# Substitutions in an antibody Fv designed against a Bacillaceae glutaredoxin

The target, a glutaredoxin from Bacillaceae: MKPVSEIIIYTNEQCGFCKQQLDWMRKNGIHYTIKDVKNNEEHRSELIKFGARGTPFTIIKTGSEEHKVLGFNKAKLEKLLL

The starting Fv: VH: DVQLQESGPGLVKPSQSLSLTCTVTGYSMRRHVLLNWIRQFPGNELEWMGYIEYDGKTSYNPSLKSRISITRDTSKNQFFLQLNPVTTEDTATYYCARSVRREYGFEYWGQGTLVTVSA VL: DIKMTQSPSLMSASPGEKVTMTCSASSSVSYVYWYQQKPRSSPKPWIYLTSYLISGVPARFSGSGSGTSYSLTISSMEAEDAATYYCQQHYSGRATFGAGTKLEIK

Predicted complex (target, then binder):
């Protein structure tokens, strides 16, 4: 498993898949930082600049690499984080 | 499922040491998890006391720093609270609780154990 | 340490009423967490990261706020909602709790 240095999740509290992803991460003891896009214009602008069409949108930093995951893609998150 | 359970003496004399054990079951992930002690006074006020990390590093509430020690036995999935010396003001219900590193919400709590400090 | 002040300390509501309780921090915090506690039970996680409901929490609950001012709202009170609610923050690695708002059903 590559060392993970940072996990950032662009998220919205009314988004069903966002809640599912956060529940999954908490259950597995995976720490993360959220960037709420509902009530923070700057975070919403960042999401748009990444070209992401929605939430959740997850950035995972491993050493010098950066992985982007659109949506709650459980299989990809398991591969990268577990 | 993750479960936490406190155990230890319910009565302690002033000037003595309070020692409690938290037994953790159903826990499959230890990395990034913080194991906390939290107490609730008779007036219902909650106070975070400190945590211990997977690697044994601790963080304590500054108000308790000279009196508190949190240790663990990973082979038994147990961690321990020692508070020494105690006064009647340490009478409280003591909880152990789990949080995840950098996200200090307490997602799992034990049932609590009442410790009375009296002469 | 950052002090969390909850208001009111005690309140009552009839079934169907909207309930709002507040939690003020002595300086700006990033997130607030809410716990529900009933007698003879440990606090239960209720709302995390200010506005995210724990799985199983009824949709009538909501959380909001930023900076130093946060609130928990019940859109339509039900008898099972009678409990004491605590807010909690962490900043710079230390957690502090409010003194609680006891909510009773009329």
């Amino acid at each position: 498993m590559k060392p993970v240095s940072e996990i950032i999740i662009y998220t919205n509290e009314q988004c069903g898949f966002c809640k599912q992803q956060l529940d999954w991460m908490r259950k597995n003891g995976i720490h993360y930082t959220i960037k709420d896009v509902k009530n923070n214009e700057e975070h919403r602008s960042e999401l748009i600049k990444f070209g992401a069409r929605g939430t959740p949108f997850t950035i995972i930093k491993t050493g010098s690499e950066e992985h982007k995951v659109l949506g709650f893609n459980k299989a990809k998150l398991e591969k990268l984080l577990l | 499922d993750v479960q936490l359970q406190e155990s230890g003496p319910g009565l302690v004399k002033p000037s003595q040491s309070l020692s409690l054990t938290c037994t953790v079951t159903g826990y499959s992930m230890r990395r990034h998890v913080l194991l906390n002690w939290i107490r609730q006074f008779p007036g219902n006020e909650l106070e975070w006391m400190g945590y211990i990390e997977y690697d044994g590093k601790t963080s304590y509430n500054p108000s308790l720093k000279s009196r508190i020690s949190i240790t663990r036995d990973t082979s038994k999935n147990q961690f321990f609270l020692q508070l020494n010396p105690v006064t009647t003001e340490d009478t409280a219900t003591y909880y152990c609780a789990r949080s995840v590193r950098r996200e200090y919400g307490f997602e799992y709590w034990g049932q609590g154990t009442l410790v009375t400090v009296s002469a | 340490d950052i002090k969390m002040t909850q208001s009111p300390s005690l309140m009552s509501a009839s079934p169907g009423e909207k309930v709002t309780m507040t939690c003020s921090a002595s300086s700006s915090v990033s997130y607030v967490y809410w716990y529900q506690q009933k007698p003879r039970s440990s606090p239960k996680p209720w709302i995390y990261l200010t506005s995210y409901l724990i799985s199983g929490v009824p949709a009538r609950f909501s959380g909001s706020g930023s900076g130093t001012s946060y609130s928990l709202t019940i859109s339509s009170m039900e008898a099972e909602d009678a409990a004491t609610y605590y807010c909690q923050q962490h900043y710079s690695g230390r957690a502090t709790f409010g003194a609680g708002t006891k909510l009773e059903i009329k």

The site ran from target T11–E13, across the helix bearing L22, D23, R26 and K27, through the G29–Y32 loop to I34. Heavy CDR-H3 met the helix end and loop, while light Y48 and CDR-L2 covered L22, I34 and T11–E13.

All structures and binding outcomes here were computed, not measured. Numbering is sequential along each chain, and residues not marked heavy or light are the target's. Each mutant was built on and compared with the template, the best design up to then.

## Heavy R31F/R98K, light L49I

Heavy R98 hydrogen-bonded to the R26 backbone, light L49 packed on I34, and heavy R31 had no stable contact. The mutant was predicted to be a far looser binder than the template, with no reliable pose. Lysine may have been a poor stand-in for arginine's branched set of hydrogen-bond donors, though the substitutions were not separated.

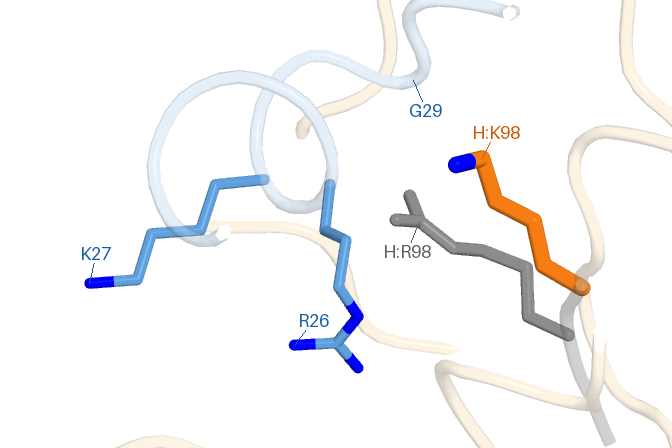
Heavy R98K near R26, K27 and G29, with the old side chain gray, the new one orange and target residues blue. Here and below, any dashes link polar atoms that lie close in one sampled model; some don't hold up in repeat predictions, and the text doesn't count them.

## Heavy R98D/V100L, light Y48S

Besides heavy R98's backbone bond, this involved heavy V100, against G29 and H31, and light Y48, against L22 and R26. The computed result was far worse, and no convincing pose emerged. Aspartate cannot donate to a carbonyl and serine leaves most of a ring's space empty, so either could have been responsible.

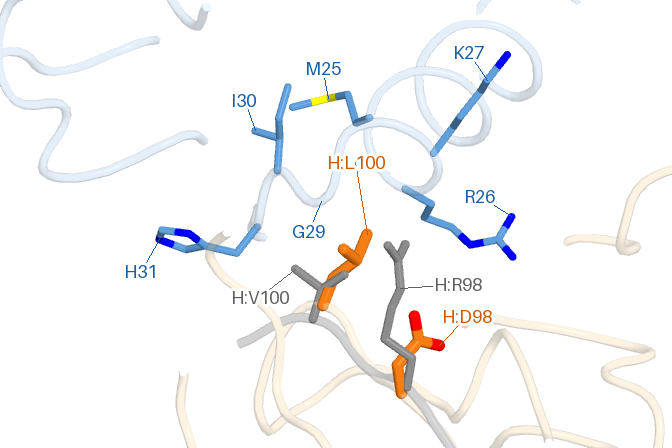
Heavy V100L/R98D, overlaid on the template's pose, near R26, G29 and H31.

## Light Y48L/Y52K/I54Q

Light Y52 lay against T11–E13, L22 and I34, hydrogen-bonding to T11 and the N12 and E13 backbone. Light Y48 covered L22 and R26, and light I54 grazed R26. With these substitutions, the binder was predicted to underperform badly. It could not be placed confidently, plausibly because both aromatic rings were gone.

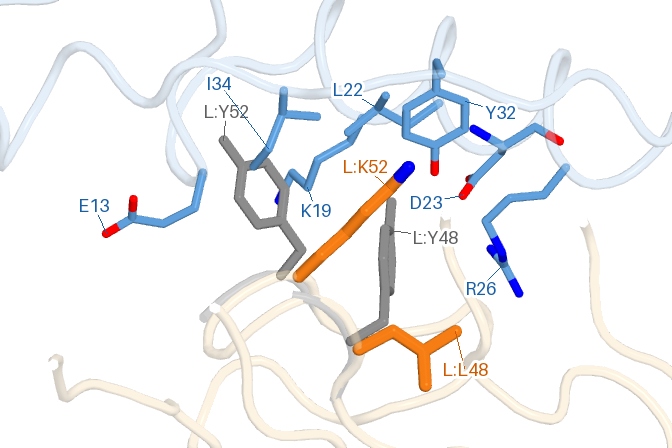
Light Y52K/Y48L, overlaid on the template's pose, near E13, L22, R26 and I34.

## Heavy E103R, light Y52R/S55R

Heavy E103 rested on Y32, light S55 brushed D23, and light Y52 made the extensive contacts just described. Given these arginines, the Fv was expected to bind far worse. The pose was unresolved; losing the tyrosine and adding positive charge near K19 and R26 were both possible causes.

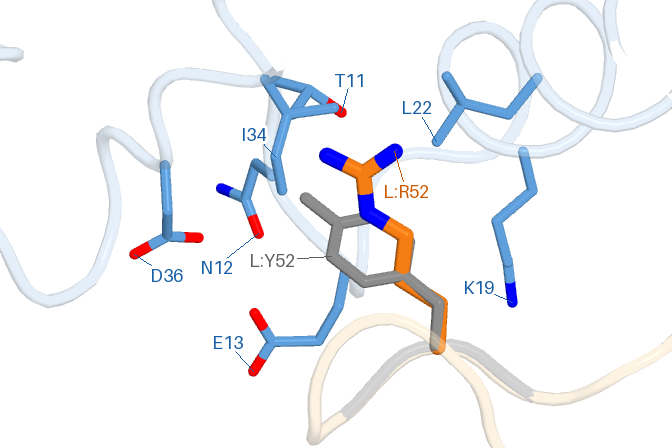
Light Y52R, overlaid on the template's pose, near T11–E13, L22 and I34.

## Heavy E103D/E107Y

Heavy E103 packed on Y32, and heavy E107 only skimmed R26. This pair gave a binder predicted to be tighter, and it became the template.

Heavy D103 kept the packing and added a hydrogen bond to Y32, while heavy Y107 lay against R26. Heavy H32 also gained a bond to H31, and heavy R98 one to the K27 backbone. The shorter acid probably suited the distance to Y32, and a ring offers arginine a broad surface, but their shares of the gain were unknown.

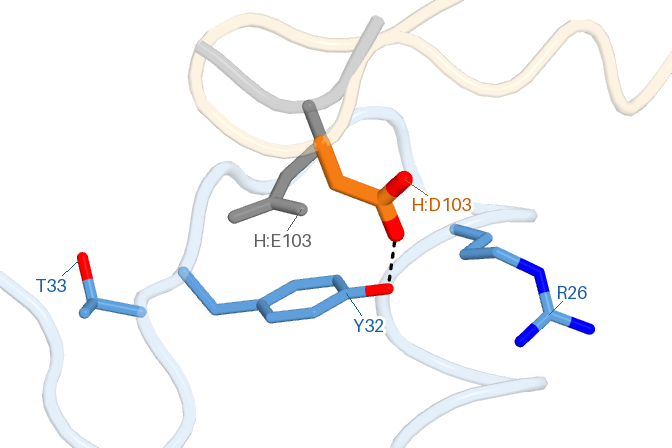
Heavy E103D near R26, Y32 and T33.

## Heavy R102Q/Y108R

Heavy R102 packed on H31, and heavy Y108 lightly touched R26 and K27. Against the new template, the prediction was far worse, with no dependable pose. Glutamine may have covered H31 less well, or the new arginine may have been repelled by R26 and K27.

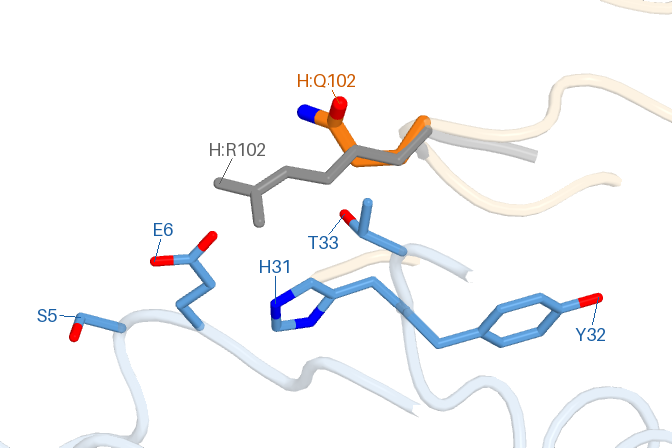
Heavy R102Q, overlaid on the template's pose, near E6, H31 and T33.

## Heavy L35W, light Y31H/I54D

Light Y31 packed on I34, light I54 barely reached R26, and heavy L35 had no persistent contact. With all three substitutions, the binder was predicted to outbind the template, and replaced it.

Light D54 formed a salt bridge with R26. Heavy W35 stayed off the target, light H31 only grazed I34, and heavy R30 lost its packing on G29. The charge pair was the likeliest source of the gain, although it was not tested alone.

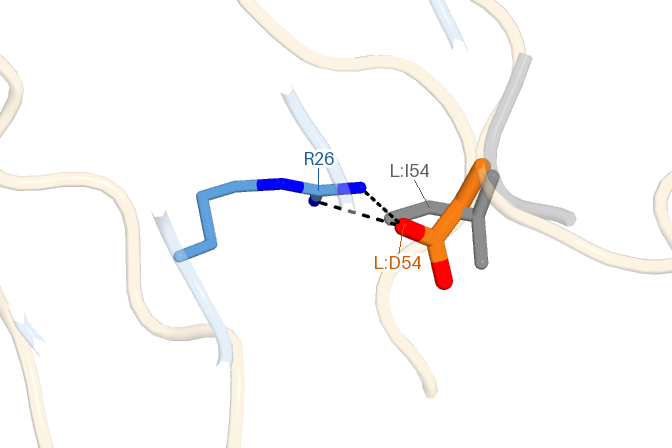
Light I54D beside R26.

## Heavy Y27V/Y108F

In this template, heavy Y27 packed on N28 and bonded to its backbone, and heavy Y108 packed on K27. So altered, the Fv was expected to bind far more weakly.

The pose shifted. Heavy F108 still met K27, but heavy V27 merely brushed L82, and heavy R98 traded the R26 backbone for N28. A new salt bridge from heavy D1 to K74 apparently did not compensate. Heavy Y27 may have helped hold the orientation.

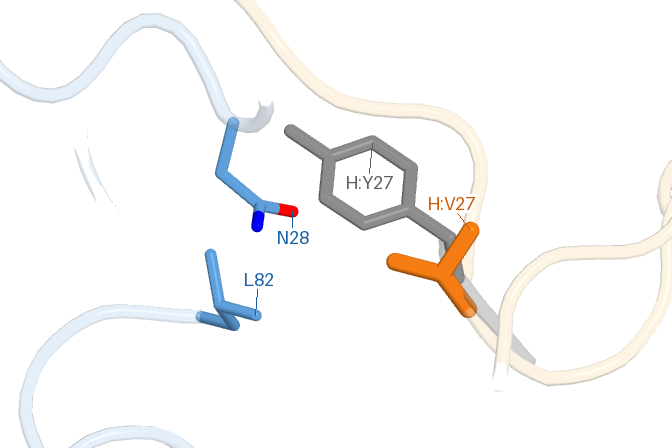
Heavy Y27V near N28 and L82, with the old binder overlaid on the new pose.

## Heavy Y27P, light Y48H

Heavy Y27 held N28, and light Y48 spanned L22 and R26. The resulting binder was predicted to be looser than the template. Heavy P27 made no lasting contact, and light H48 packed on and hydrogen-bonded to R26 but missed L22. The new bond seemingly did not repay the lost packing.

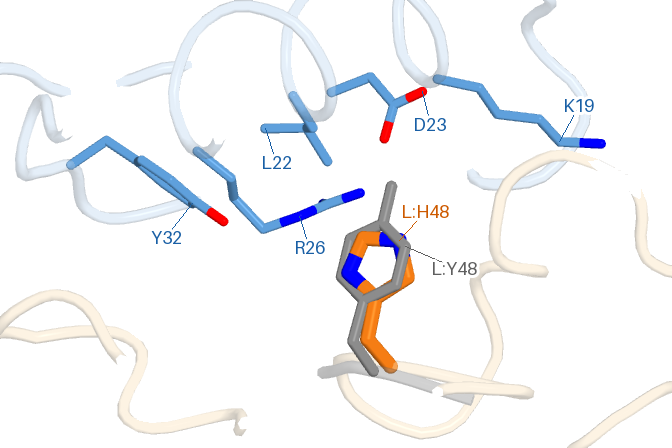
Light Y48H near L22, D23 and R26.

## Heavy R101E/R102V

Heavy R101 was marginal to H31 and Y32, whereas heavy R102 packed on H31. The computed outcome was far worse. Both new residues only grazed H31, suggesting that valine was too short to replace the arginine, though the charge reversal next door could also have mattered.

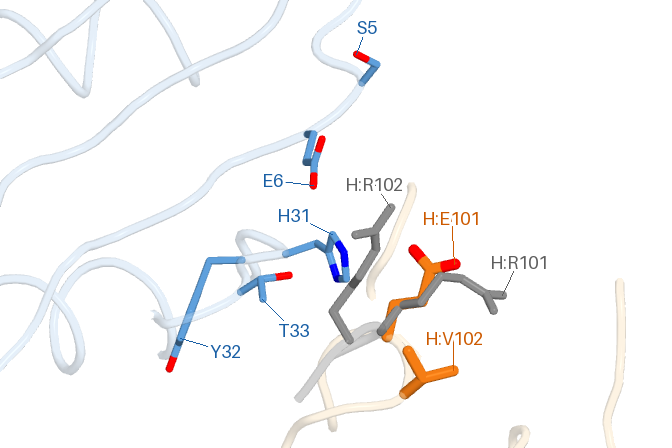
Heavy R102V/R101E near E6, H31, Y32 and T33.

## Heavy R102Y/Y107H, light D54I

Heavy R102 lay on H31, heavy Y107 on R26, and light D54 paired with R26. Carrying these substitutions, the binder was predicted to fall far short of the template. No trustworthy pose was found, perhaps because two partners of R26 changed at once.

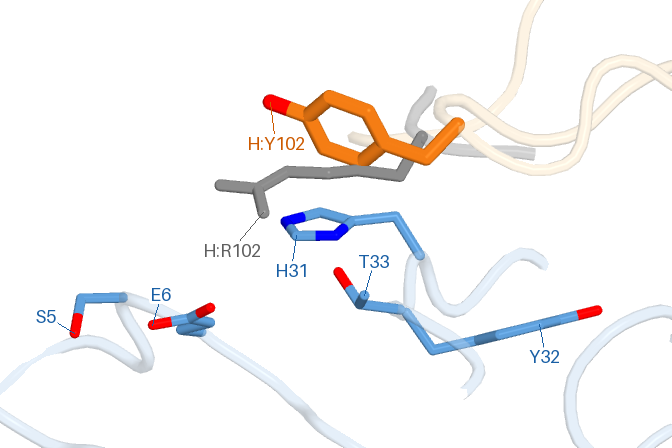
Heavy R102Y near E6, H31 and T33.

## Heavy M29T/R101E, light S92N

Neither heavy M29 nor light S92 touched the target consistently, and heavy R101 just brushed H31 and Y32. Given this set, the Fv was expected to bind better, and it became the template.

Contacts at these positions were unchanged and did not explain the gain. Since heavy R101E was tolerated here, heavy R102V became the likelier cause of the earlier loss.

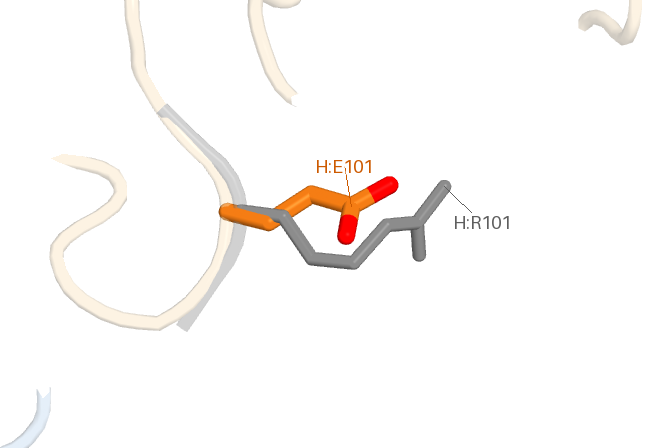
Heavy R101E, with no target residue near enough to draw.

## Heavy H32Y/R102G/Y107Q

Heavy H32 and R102 packed on H31, the arginine now also bonding to T33. Heavy Y107 bonded to D23 and covered R26 and K27. The mutant was predicted to be a looser binder.

Heavy Y32 kept the H31 contact, but heavy G102 only skimmed target Y32, and heavy Q107 retained just R26. The reduced reach at those two positions probably accounted for the loss.

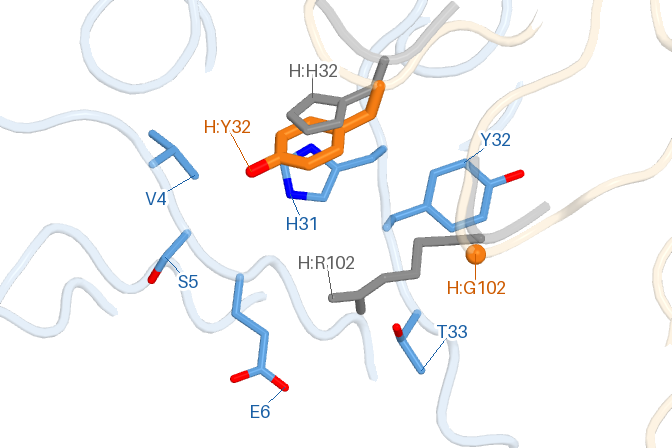
Heavy R102G/H32Y near H31, Y32 and T33.

## Heavy Y107L, light Y48D

Both tyrosines flanked R26, the heavy one also reaching D23 and K27, the light one L22. The prediction was far worse than for the template, without a credible pose. An acid seemed a poor replacement for a ring over hydrophobic L22, even with R26 nearby.

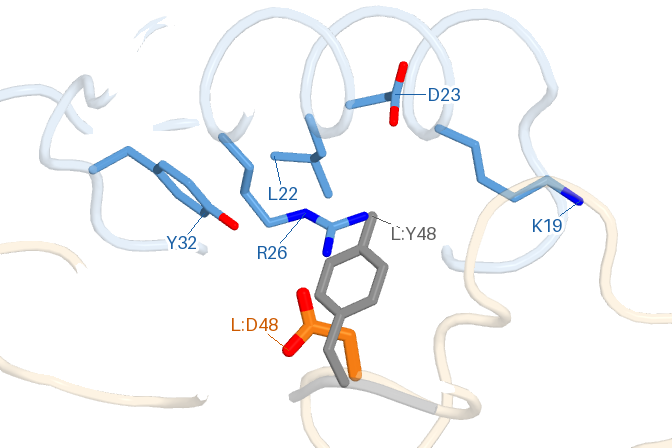
Light Y48D, overlaid on the template's pose, near L22, D23 and R26.

## Heavy R98K/D103G, light D54S

Heavy R98 bonded to the R26 and K27 backbone, heavy D103 to Y32, and light D54 salt-bridged R26. With these replaced, the binder was predicted to underperform by a wide margin. Its placement was uncertain, plausibly because several polar anchors were disturbed together.

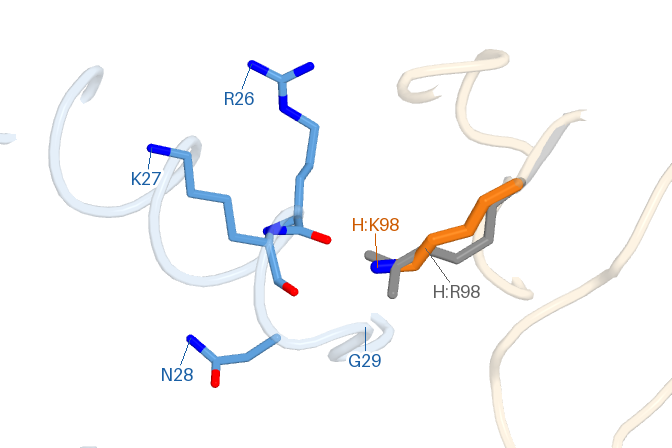
Heavy R98K, overlaid on the template's pose, near R26–G29.

## Light Y48F/S51G/Y52D

Light Y48 packed on L22 and R26, light S51 bonded to E13, and light Y52 kept its broad packing, now bonding to T11 and D36. Given these substitutions, the Fv was expected to bind far worse.

The pose moved: light D52 paired with R26, light F48 barely met it, and light G51 lost contact. Heavy R98 left the R26 backbone, and heavy D1 approached both K74 and the like-charged E78. Losing the hold on T11–E13 probably let the Fv slide.

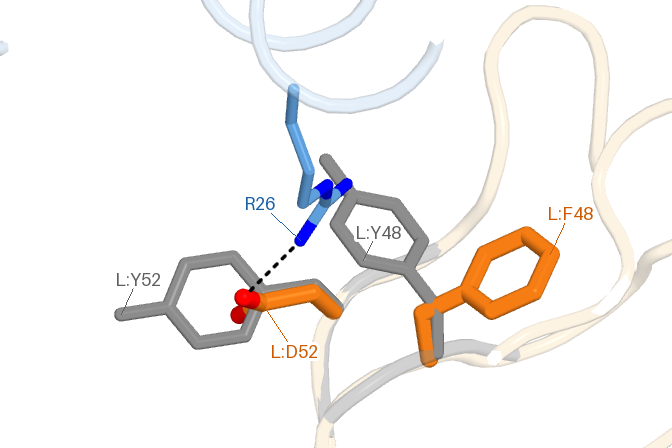
Light Y52D/Y48F near R26, with the old binder overlaid on the new pose.

## Heavy H32G, light Y52K/D54I

Heavy H32 packed on H31, light Y52 lay between T11–E13 and I34, and light D54 paired with R26. The resulting binder was predicted to be far looser and had no well-defined pose. Every replacement of light Y52 had accompanied a large loss, which suggested its importance without isolating it.

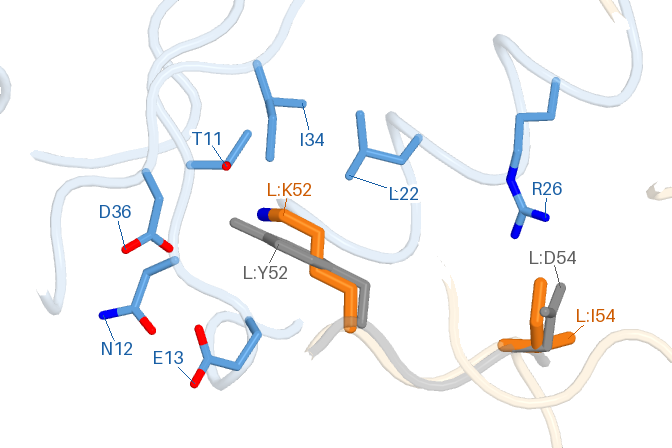
Light Y52K/D54I, overlaid on the template's pose, near T11–E13, R26 and I34.

## Heavy Y107L, light Y48H/S55D

The tyrosines enclosed R26 and reached D23, K27 and L22, while light S55 grazed D23. The computed result was worse than the template's.

Heavy L107 kept its packing but lost the D23 bond, light H48 again bonded to R26 but missed L22, and heavy D103 left Y32. Light D55 bridged to K27 but sat close to D23, where repulsion may have offset the benefit.

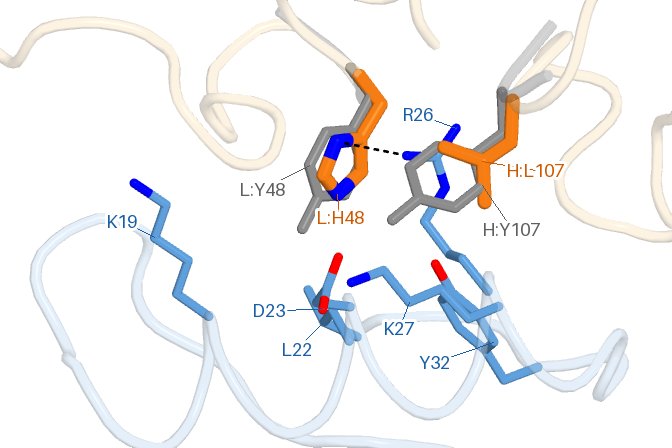
Light Y48H and heavy Y107L near L22, D23, R26 and K27.

## What the predictions favor at this site

The best design carried heavy M29T/L35W/R101E/E103D/E107Y and light Y31H/I54D/S92N. It was predicted to bind far better than the start, with moderate confidence in the interface.

Its sequence: VH: DVQLQESGPGLVKPSQSLSLTCTVTGYSTRRHVLWNWIRQFPGNELEWMGYIEYDGKTSYNPSLKSRISITRDTSKNQFFLQLNPVTTEDTATYYCARSVERDYGFYYWGQGTLVTVSA VL: DIKMTQSPSLMSASPGEKVTMTCSASSSVSHVYWYQQKPRSSPKPWIYLTSYLDSGVPARFSGSGSGTSYSLTISSMEAEDAATYYCQQHYNGRATFGAGTKLEIK

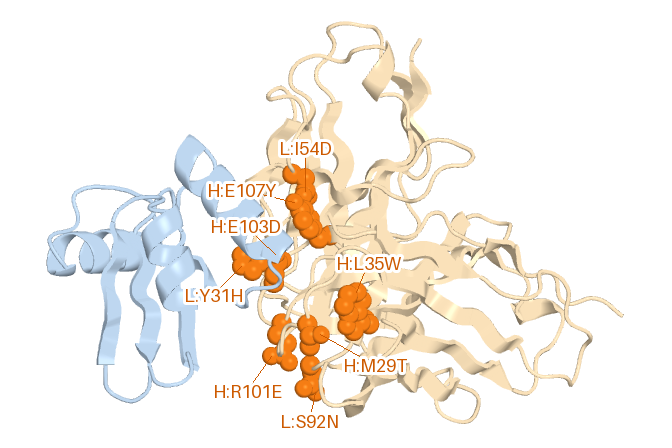
The final complex, target pale blue and binder pale orange, with side chains that differ from the start as orange spheres.

The predictions favored surrounding R26 with tyrosines at light 48 and heavy 107, an aspartate at light 54, and heavy R98 bonding to the backbone at the helix end. On one side, light Y52 supplied a ring and hydroxyl for T11–E13, L22, I34 and D36, supported by light L49 and S51. On the other, H31 was packed by heavy H32, V100 and the long R102, while a short acid at heavy 103 bonded to Y32.

They disfavored charged residues at light 52, and smaller side chains at light 48 or heavy 27, 98, 102 and 107. New salt bridges did not rescue mutants that gave up these contacts. Because the substitutions came in groups, these preferences remained inferences about each position.